# Reading a TrmB-like surface through a nanobody

An arginine on a β-strand gives this site its character: a positive charge within reach of a binder, with acidic residues on the helix and loop nearby. Any partner that settles here has to satisfy charges of both signs, and a good deal of polar surface in between.

The target is a TrmB N-terminal domain-containing protein from the Microgenomates group, and the sequence below may be only one domain of it. The binder is a nanobody, a single antibody domain that makes most of its contacts through three loops, CDR1 to CDR3. The structures here are computed, and so is every verdict on whether a change strengthens, weakens or preserves binding; nothing was measured.

Target sequence: MSIQTDNLPGLLEPFGLSQEEARIYLYLVEKRITTALSVSRHLHLGRTKVYRLLDKLIEKQLAVQRVDSAGFKFVANDPSQLDILLFRKEGEVAVLRKSLPQILATLKSRLGVAQPGSQIIYYRGKNGLSQVNWNLLRAKMEFASFEVATANAYLPKREAEKLRRQLVEKKIMTRTITNRKIIESFTEVSEMVSQWWQIRHIPSSILKIQADIFIYNDVYTACHYLEDGDIFCFEMYNRQLAEMQKQLFENLWKQAKKMEIVNDHGKAIITK

Starting nanobody: EVQLVESGGGLVQAGGSLRLSCVASGITLGTFGNAWYRQPPGNERDWVATIGSSYTSYADSVKGRFTVSRDNAKNTLYLQMNSLEPEDTATYYCWDNQNEIWGQGTLVTVSS

This is the structural model for those sequences.
């Protein structure tokens, strides 16, 4: 009996398996009992690497080692062991949730007292972009933004929606200038759309927007999306620069044309 | 041509009620959301309430006492204010976020 495995390696990775571990585990499930040599030949992996990966599967209780007169054999445990791994992850999260308030209080009390002078904080990749977006919650009343056409594709929908809800809870206004002539519906947070978001269009002949830029408080932020899919962001903490950039934004804002928002999910079009 | 006009303000005793109206011309209210703000004497303008197509939202200081509503046929936004307190004394403004326009305001004075 063979098990359909076409999509399974990717689905196993969130349980803590590497792609190679997942491929070995699926082979074990299909064969029921096998040797490291058979795994090595089937998956084109070195024998030493196979033993290390099998040890990791054994640590997770997904495989067991048996010894007979022909040497070591490896057997897949019942796949219901994945439910036990999930239960353990749930327990780990519960412990962290319980301890997190005290950890935060302790760490906040140990933060340095002096506010840094001018500094640049550098971010890379999707996690860096995520942190830059979460930092927008620090805005005291609003943040101003220039947005490229493709920026929203990089932040997962669930995370973006949580951020939008928190912006509304904090009553932070978002003012956005874009080169886009049409914005498609992008959110279920209808209060953000109707009360806490203003969107204007500027022709690329006036300003070609090639990076996401955020301006709030004493912060100037830029995010660049590179050709290979990499992401580069920085935050510059400099009151004089942020104030100058805010004045430039305000001049462009006056020139930019209000877009017509046509539904509560953020669809917007240029006005005539 | 495009304007919002508030009415219904006045002097009222603490514990009393008032209903404010905001009539729009040149635009259609109710496409999305419309809001009430208030500016207490000598203070900044504060958000009071918003009504959207499927939700209402209220500042903590007015929850349970104020109700925002809208009559699309009359192109009119309302604010029903009950159990008024002296702290509610302010000029009340209607706001349309899409068109970025304010009304002229209507003064509400709540005496103790």
């Amino acid at each position: 009996m063979s098990i359909q495995t076409d999509n399974l390696p990717g689905l196993l990775e969130p349980f803590g398996l590497s792609q190679e571990e997942a491929r070995i585990y699926l082979y074990l499930v299909e064969k029921r009992i096998t040797t490291a040599l058979s795994v090595s030949r089937h998956l084109h992996l070195g024998r030493t690497k196979v033993y290390r990966l099998l040890d990791k599967l054994i640590e997770k209780q997904l495989a067991v080692q048996r010894v007979d007169s022909a040497g070591f054999k490896f057997v897949a445990n019942d796949p219901s062991q994945l439910d036990i791994l999930l239960f353990r992850k749930e327990g780990e999260v519960a412990v962290l949730r319980k301890s997190l308030p005290q950890i935060l209080a302790t760490l906040k009390s140990r933060l340095g007292v002096a506010q840094p002078g001018s500094q640049i904080i550098y971010y890379r990749g999707k996690n860096g972009l995520s942190q830059v977006n979460w930092n927008l919650l620090r805005a005291k009343m609003e943040f101003a933004s220039f947005e490229v056409a493709t920026a929203n594709a990089y932040l997962p929908k669930r995370e973006a929606e949580k951020l939008r809800r928190q912006l509304v809870e904090k009553k932070i206004m978002t003012r956005t200038i874009t080169n886009r002539k049409i914005i498609e519906s992008f959110t279920e947070v209808s209060e953000m759309v109707s009360q806490w978001w203003q969107i204007r269009h500027i022709p690329s002949s006036i300003l070609k927007i090639q990076a996401d830029i955020f301006i709030y408080n004493d912060v100037y932020t830029a995010c660049h999306y590179l050709e290979d899919g990499d992401i580069f962001c920085f935050e510059m903490y400099n009151r004089q620069l942020a104030e100058m950039q805010k004045q430039l934004f305000e001049n462009l804002w006056k020139q930019a044309k209000k877009m017509e928002i046509v539904n509560d999910h953020g669809k917007a079009i240029i006005t005539k | 041509e495009v304007q919002l006009v508030e009415s219904g303000g006045g002097l009222v005793q603490a514990g009393g009620s008032l209903r404010l109206s905001c009539v729009a011309s040149g635009i259609t209210l109710g496409t999305f959301g419309n809001a009430w703000y208030r500016q207490p004497p000598g203070n900044e303008r504060d958000w009071v309430a918003t009504i959207g197509s499927s939700y209402t939202s209220y500042a903590d200081s007015v929850k349970g006492r104020f109700t925002v509503s809208r009559d699309n046929a009359k192109n009119t936004l309302y604010l029903q204010m009950n159990s008024l307190e002296p702290e509610d004394t302010a000029t009340y403004y209607c706001w349309d976020n899409q068109n970025e326009i304010w009304g002229q305001g209507t003064l509400v004075t709540v005496s103790s």

Residues are numbered sequentially along each chain. The arginine is the target's Arg200, and in the starting model the nanobody's Glu100, in CDR3, forms a salt bridge with it. Nearby, Asn97 and Gln98 hydrogen-bond to the target. CDR2 reaches the helix carrying Ser190, Glu191 and Ser194, while Phe32 in CDR1 lies against the loop from Ile261 to Asp264.

## Y55A

What happens if the CDR2 tyrosine facing the helix is cut back to alanine? The candidate ranks far lower than the starting design, which stays the current lead. Tyr55 packs against Ser190 and Glu191 and hydrogen-bonds to Ser194. With Ala55, the model finds no reliable placement for the nanobody. Alanine has neither ring nor hydroxyl, so the likely loss is both surface and polar contact.

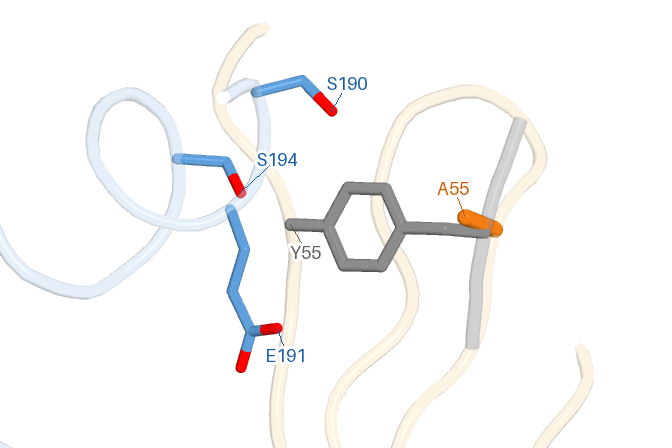
Y55A laid onto the earlier design's pose, with the old side chain in gray, the new one in orange and the target's Ser190, Glu191 and Ser194 in blue. Here and below, any dashes link polar atoms that lie close in one sampled model; the discussion ignores those that don't recur across predictions.

## F32R

Could a charged, flexible side chain replace the CDR1 phenylalanine on the target's loop? This substitution is predicted to improve binding, and the candidate becomes the current lead. Phe32 packs on Ile261, Val262, Asn263 and Asp264. Arg32 still packs on the first three, and its side chain adds hydrogen bonds to the backbone of Ile261 and Val262. Gln98 also gains one to the backbone of Met259. Arginine probably suits this spot because it can cover the loop and bond to it as well, which phenylalanine's side chain cannot.

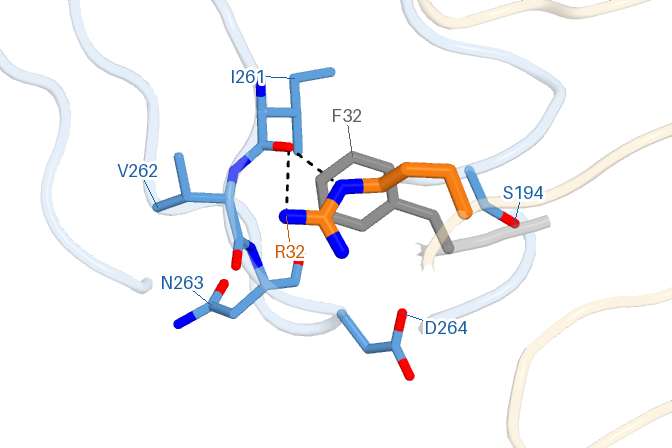
F32R beside the target's Ser194, Ile261, Val262, Asn263 and Asp264.

## R32L/N97L/E100W

Would the interface tolerate more hydrophobic character at three positions at once, one in CDR1 and two in CDR3? The triple candidate ranks far lower, and the lead is unchanged. In the lead, Arg32 holds the Ile261–Asn263 stretch, Asn97 hydrogen-bonds to Gln198 and to the backbone of Ser194 and Trp197, and Glu100 pairs with Arg200. None of the three replacements has a dependable position in the new model. Losing so much polar and charged bonding is a plausible cause, but the trial cannot say which substitution does the harm.

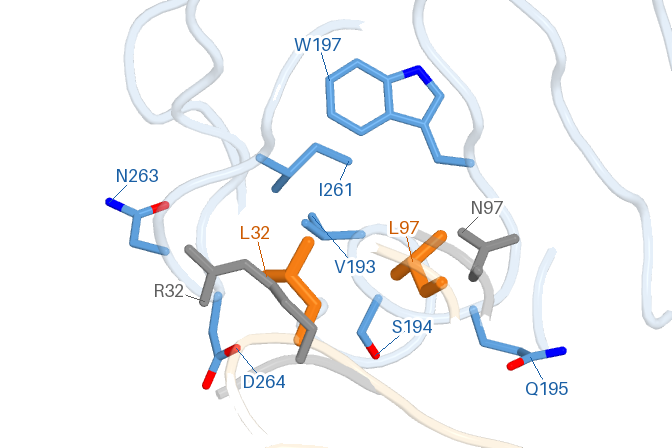
R32L and N97L, from the triple substitution, laid onto the earlier design's pose near the target's Ser194, Gln195, Trp197, Ile261 and Asp264.

## G33T

Is there room for a side chain at the CDR1 glycine? Threonine here is predicted to impair binding severely, so the lead stands. Gly33 makes only slight contact with the target's Ser194, and in the Thr33 model the binding arrangement becomes uncertain. Little contact was there to lose, so the added size itself may be the problem.

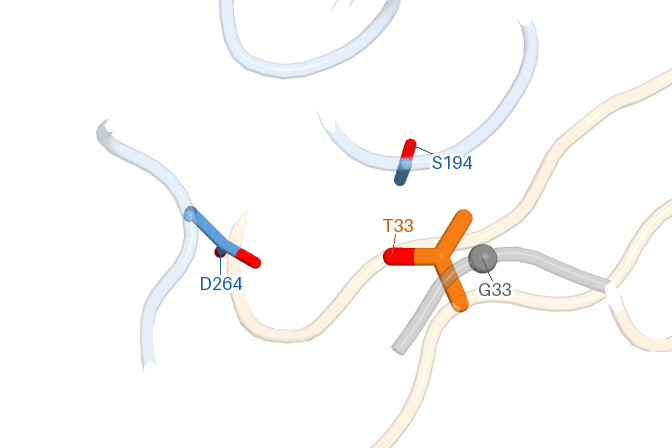
G33T near the target's Ser194 and Asp264.

## Y55R

Can arginine, long and positively charged, do the work of Tyr55 beside an acidic residue? It ranks far lower than the lead, which is kept. Tyr55 packs on Ser190 and Glu191 and bonds to Ser194; for Arg55 the model offers no trustworthy set of contacts. Glu191 might seem to invite a positive charge, yet charge and length apparently do not make up for the missing aromatic ring.

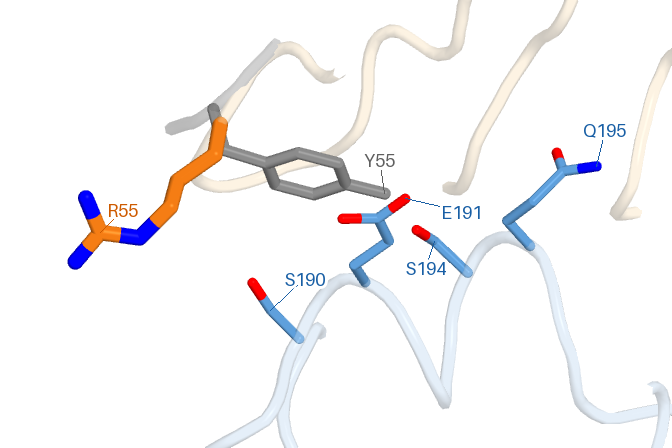
Y55R laid onto the earlier design's pose, with the target's Ser190, Glu191, Ser194 and Gln195.

## E100D

Does the partner of Arg200 need its full length, or is the negative charge enough? Aspartate keeps the charge on a shorter side chain, and the candidate ranks far lower; the lead remains. Glu100 packs on Gln198 and Lys258 and forms the salt bridge with Arg200. Asp100 has no confidently predicted contacts. Since the charge is the same, the shorter reach is the likely weakness.

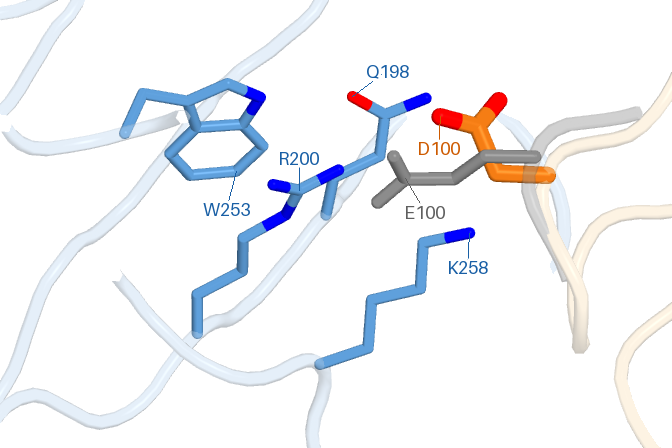
E100D laid onto the earlier design's pose, with the target's Gln198, Arg200, Trp253 and Lys258.

## G33L

What if the side chain added at Gly33 is greasy rather than polar? Leucine is also predicted to impair binding by a wide margin, and the lead does not change. Gly33 only grazes Ser194, and once again the model cannot place the altered nanobody with confidence. Threonine and leucine differ in polarity but are both larger than glycine, which points to size as the common fault.

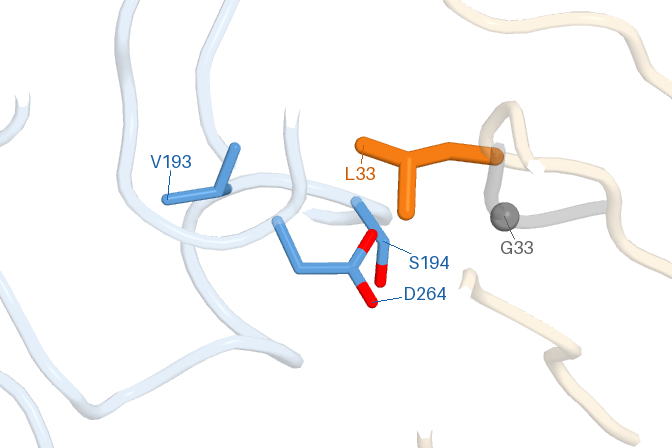
G33L near the target's Val193, Ser194 and Asp264.

## S57H

Could histidine improve on the small CDR2 serine that meets the helix? The candidate ranks far lower, leaving the lead in place. Ser57 hydrogen-bonds to the target's Glu191, and no secure contact replaces that bond in the His57 model. Histidine can also form hydrogen bonds, so its greater bulk is a reasonable suspect, though the contacts alone do not settle it.

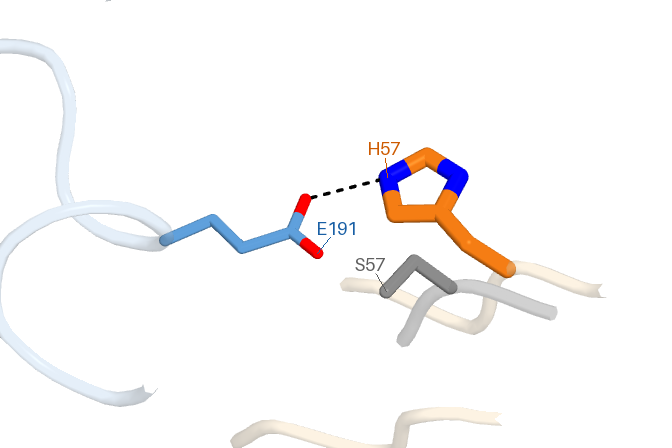
S57H beside the target's Glu191.

## W95Q

Is a large aromatic residue useful at the start of CDR3, or would a polar one serve better? Glutamine ranks higher, and this candidate is the new lead. Trp95 has only marginal contact with Gln195 and Gln198, whereas Gln95 hydrogen-bonds to Gln195. The framework residue Tyr37 loses its own bond to Gln195 in this model, so the gain is partly an exchange. A polar side chain probably matches the target's glutamine better than tryptophan does.

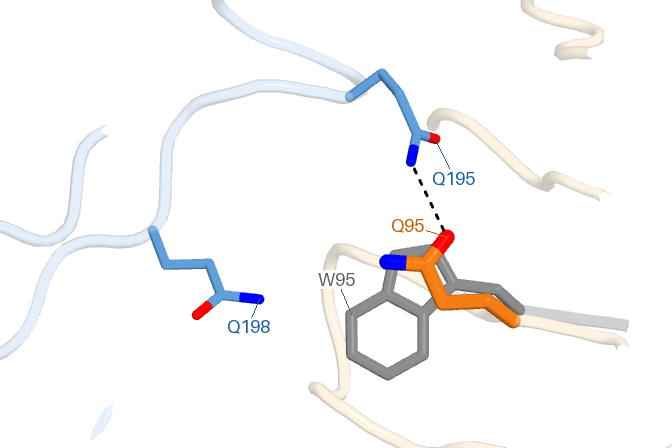
W95Q beside the target's Gln195 and Gln198.

## Y55S

Is a hydroxyl group without the ring enough at position 55? Serine ranks lower than the lead, which carries on. Tyr55 now packs on Glu191 and bonds to Ser194, but Ser55 holds no lasting contact with the target. The small side chain probably falls short of what the tyrosine covers.

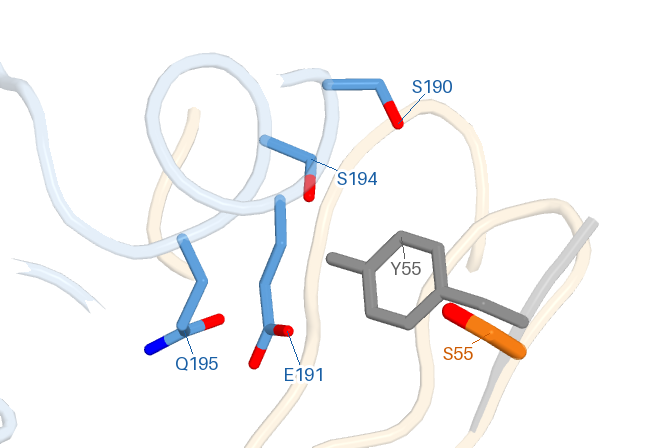
Y55S near the target's Ser190, Glu191, Ser194 and Gln195.

## R32Y

Would an aromatic residue with a hydroxyl suit position 32 better than arginine? Tyrosine is predicted to impair binding strongly, so Arg32 stays in the lead. In this lead, Arg32 packs on Ser194; Tyr32 instead lies lightly against Glu260 and Ile261. Gln98 gains packing on Ile261, but Gly33 loses a backbone hydrogen bond with Ser194. With Glu260 and Asp264 nearby, the missing positive charge may count against tyrosine.

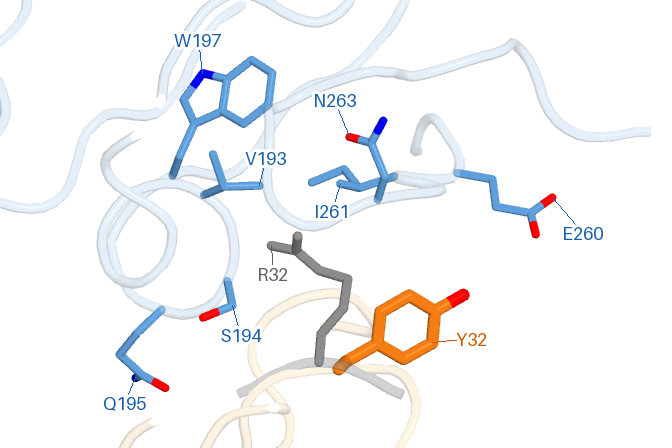
R32Y near the target's Ser194, Gln195, Glu260, Ile261 and Asn263.

## G30S/T31K/S53N

Can three polar substitutions at the edge of the site, two in CDR1 and one in CDR2, add anything together? The candidate ranks higher and becomes the current lead. Ser30, like Gly30, has no stable contact. Lys31 comes lightly against Glu260, where Thr31 had no steady partner, and Asn53 keeps the hydrogen bond Ser53 made to Asp264. Arg32 gains packing on Val262, while Gly33 loses its backbone bond with Ser194. Lysine's positive charge near Glu260 may help, but the three changes came together and the credit cannot be divided.

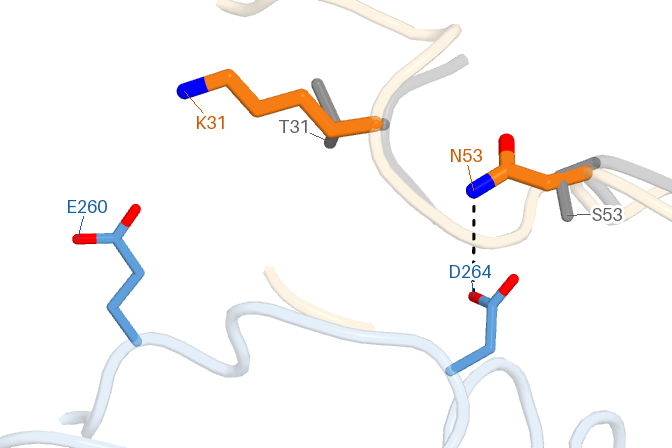
S53N and T31K, from the triple substitution, with the target's Glu260 and Asp264.

## Y55Q

Might a longer polar side chain succeed at position 55? Glutamine ranks lower, and the lead is retained. Tyr55's packing on Glu191 and bond to Ser194 disappear, and Gln55 finds no steady contact of its own. The backbones of Arg32 and Asn97 gain hydrogen bonds, to Ser194 and Gln198 respectively, without rescuing the prediction. Polarity without an aromatic ring again looks insufficient.

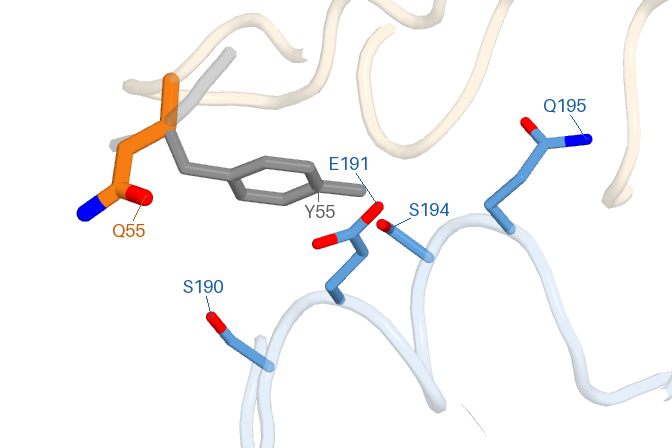
Y55Q near the target's Ser190, Glu191, Ser194 and Gln195.

## A35V

Does a slightly larger side chain at Ala35, in CDR1, give a better grip on Gln195? Valine ranks far lower, and the lead holds. Val35 does pack on Gln195, which Ala35 hardly meets, and Trp47 and Thr50 gain bonds to the same residue. Yet Asn53 loses its bond to Asp264, Gln95 its bond to Gln195, and Asn97 its bond to the backbone of Gln195. The added bulk may disturb the surrounding arrangement, costing more than it brings.

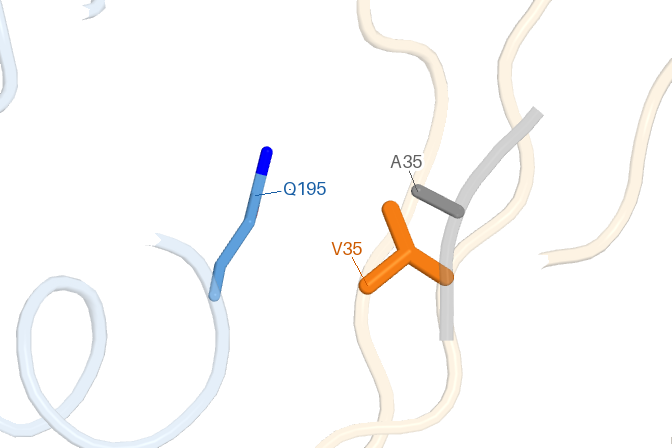
A35V beside the target's Gln195.

## Y55F

If the ring is kept and only the hydroxyl removed, does position 55 still work? Phenylalanine ranks about level with the lead, so the lead is not replaced. Phe55 packs on Glu191 and Ser194 but gives up the hydrogen bond to Ser194, and Gln98 loses its bond to the backbone of Ile261. The near-tie suggests that the ring matters more here than the hydroxyl.

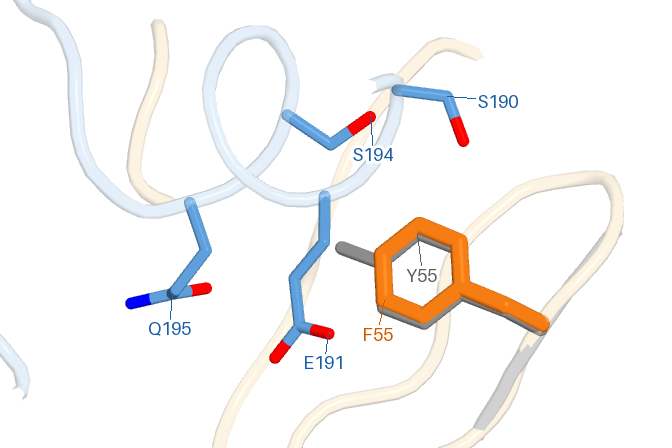
Y55F near the target's Ser190, Glu191, Ser194 and Gln195.

## The best design

The overall best is the candidate that brought in G30S/T31K/S53N, on top of F32R and W95Q. It ranks far higher than the starting design, and its interface is predicted with confidence. Arg32 now forms a salt bridge with Asp264 and hydrogen bonds to the backbone of Ile261, Val262 and Asn263. Gln95 and Tyr37 both bond to Gln195, and Glu100 still pairs with Arg200.

Final nanobody: EVQLVESGGGLVQAGGSLRLSCVASGITLSKRGNAWYRQPPGNERDWVATIGNSYTSYADSVKGRFTVSRDNAKNTLYLQMNSLEPEDTATYYCQDNQNEIWGQGTLVTVSS

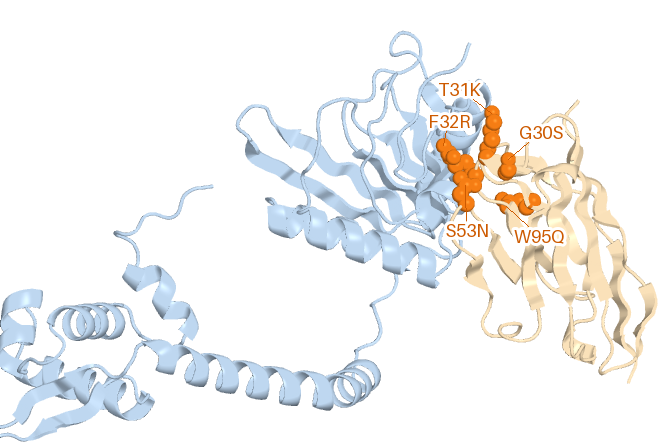
The whole final complex, with the target in pale blue, the nanobody in pale orange and the side chains that differ from the start as orange spheres.

## What this target wants from a binder

The predictions favor a nanobody that answers each part of the surface in kind. Opposite Arg200, position 100 favors glutamate: aspartate keeps the charge but fares far worse, and tryptophan appeared only within a losing triple. Against the helix, position 55 favors an aromatic ring, with tyrosine and phenylalanine about equal and alanine, arginine, serine and glutamine all lower. At position 57, serine's small hydroxyl is preferred to histidine, the only alternative tried.

Along the loop from Glu260 to Asp264, position 32 favors arginine over phenylalanine and tyrosine; leucine was tested only in company. Position 95 favors glutamine over tryptophan, facing Gln195. Asn97 makes several polar contacts worth keeping, though its replacement was never tested alone. Lys31 and Asn53 belong to a favorable set whose individual shares are unknown.

What to avoid is bulk where the nanobody sits close with little side chain: glycine is preferred at 33 and alanine at 35. New contacts do not guarantee a better prediction, as A35V shows, if they come at the expense of the polar network around them.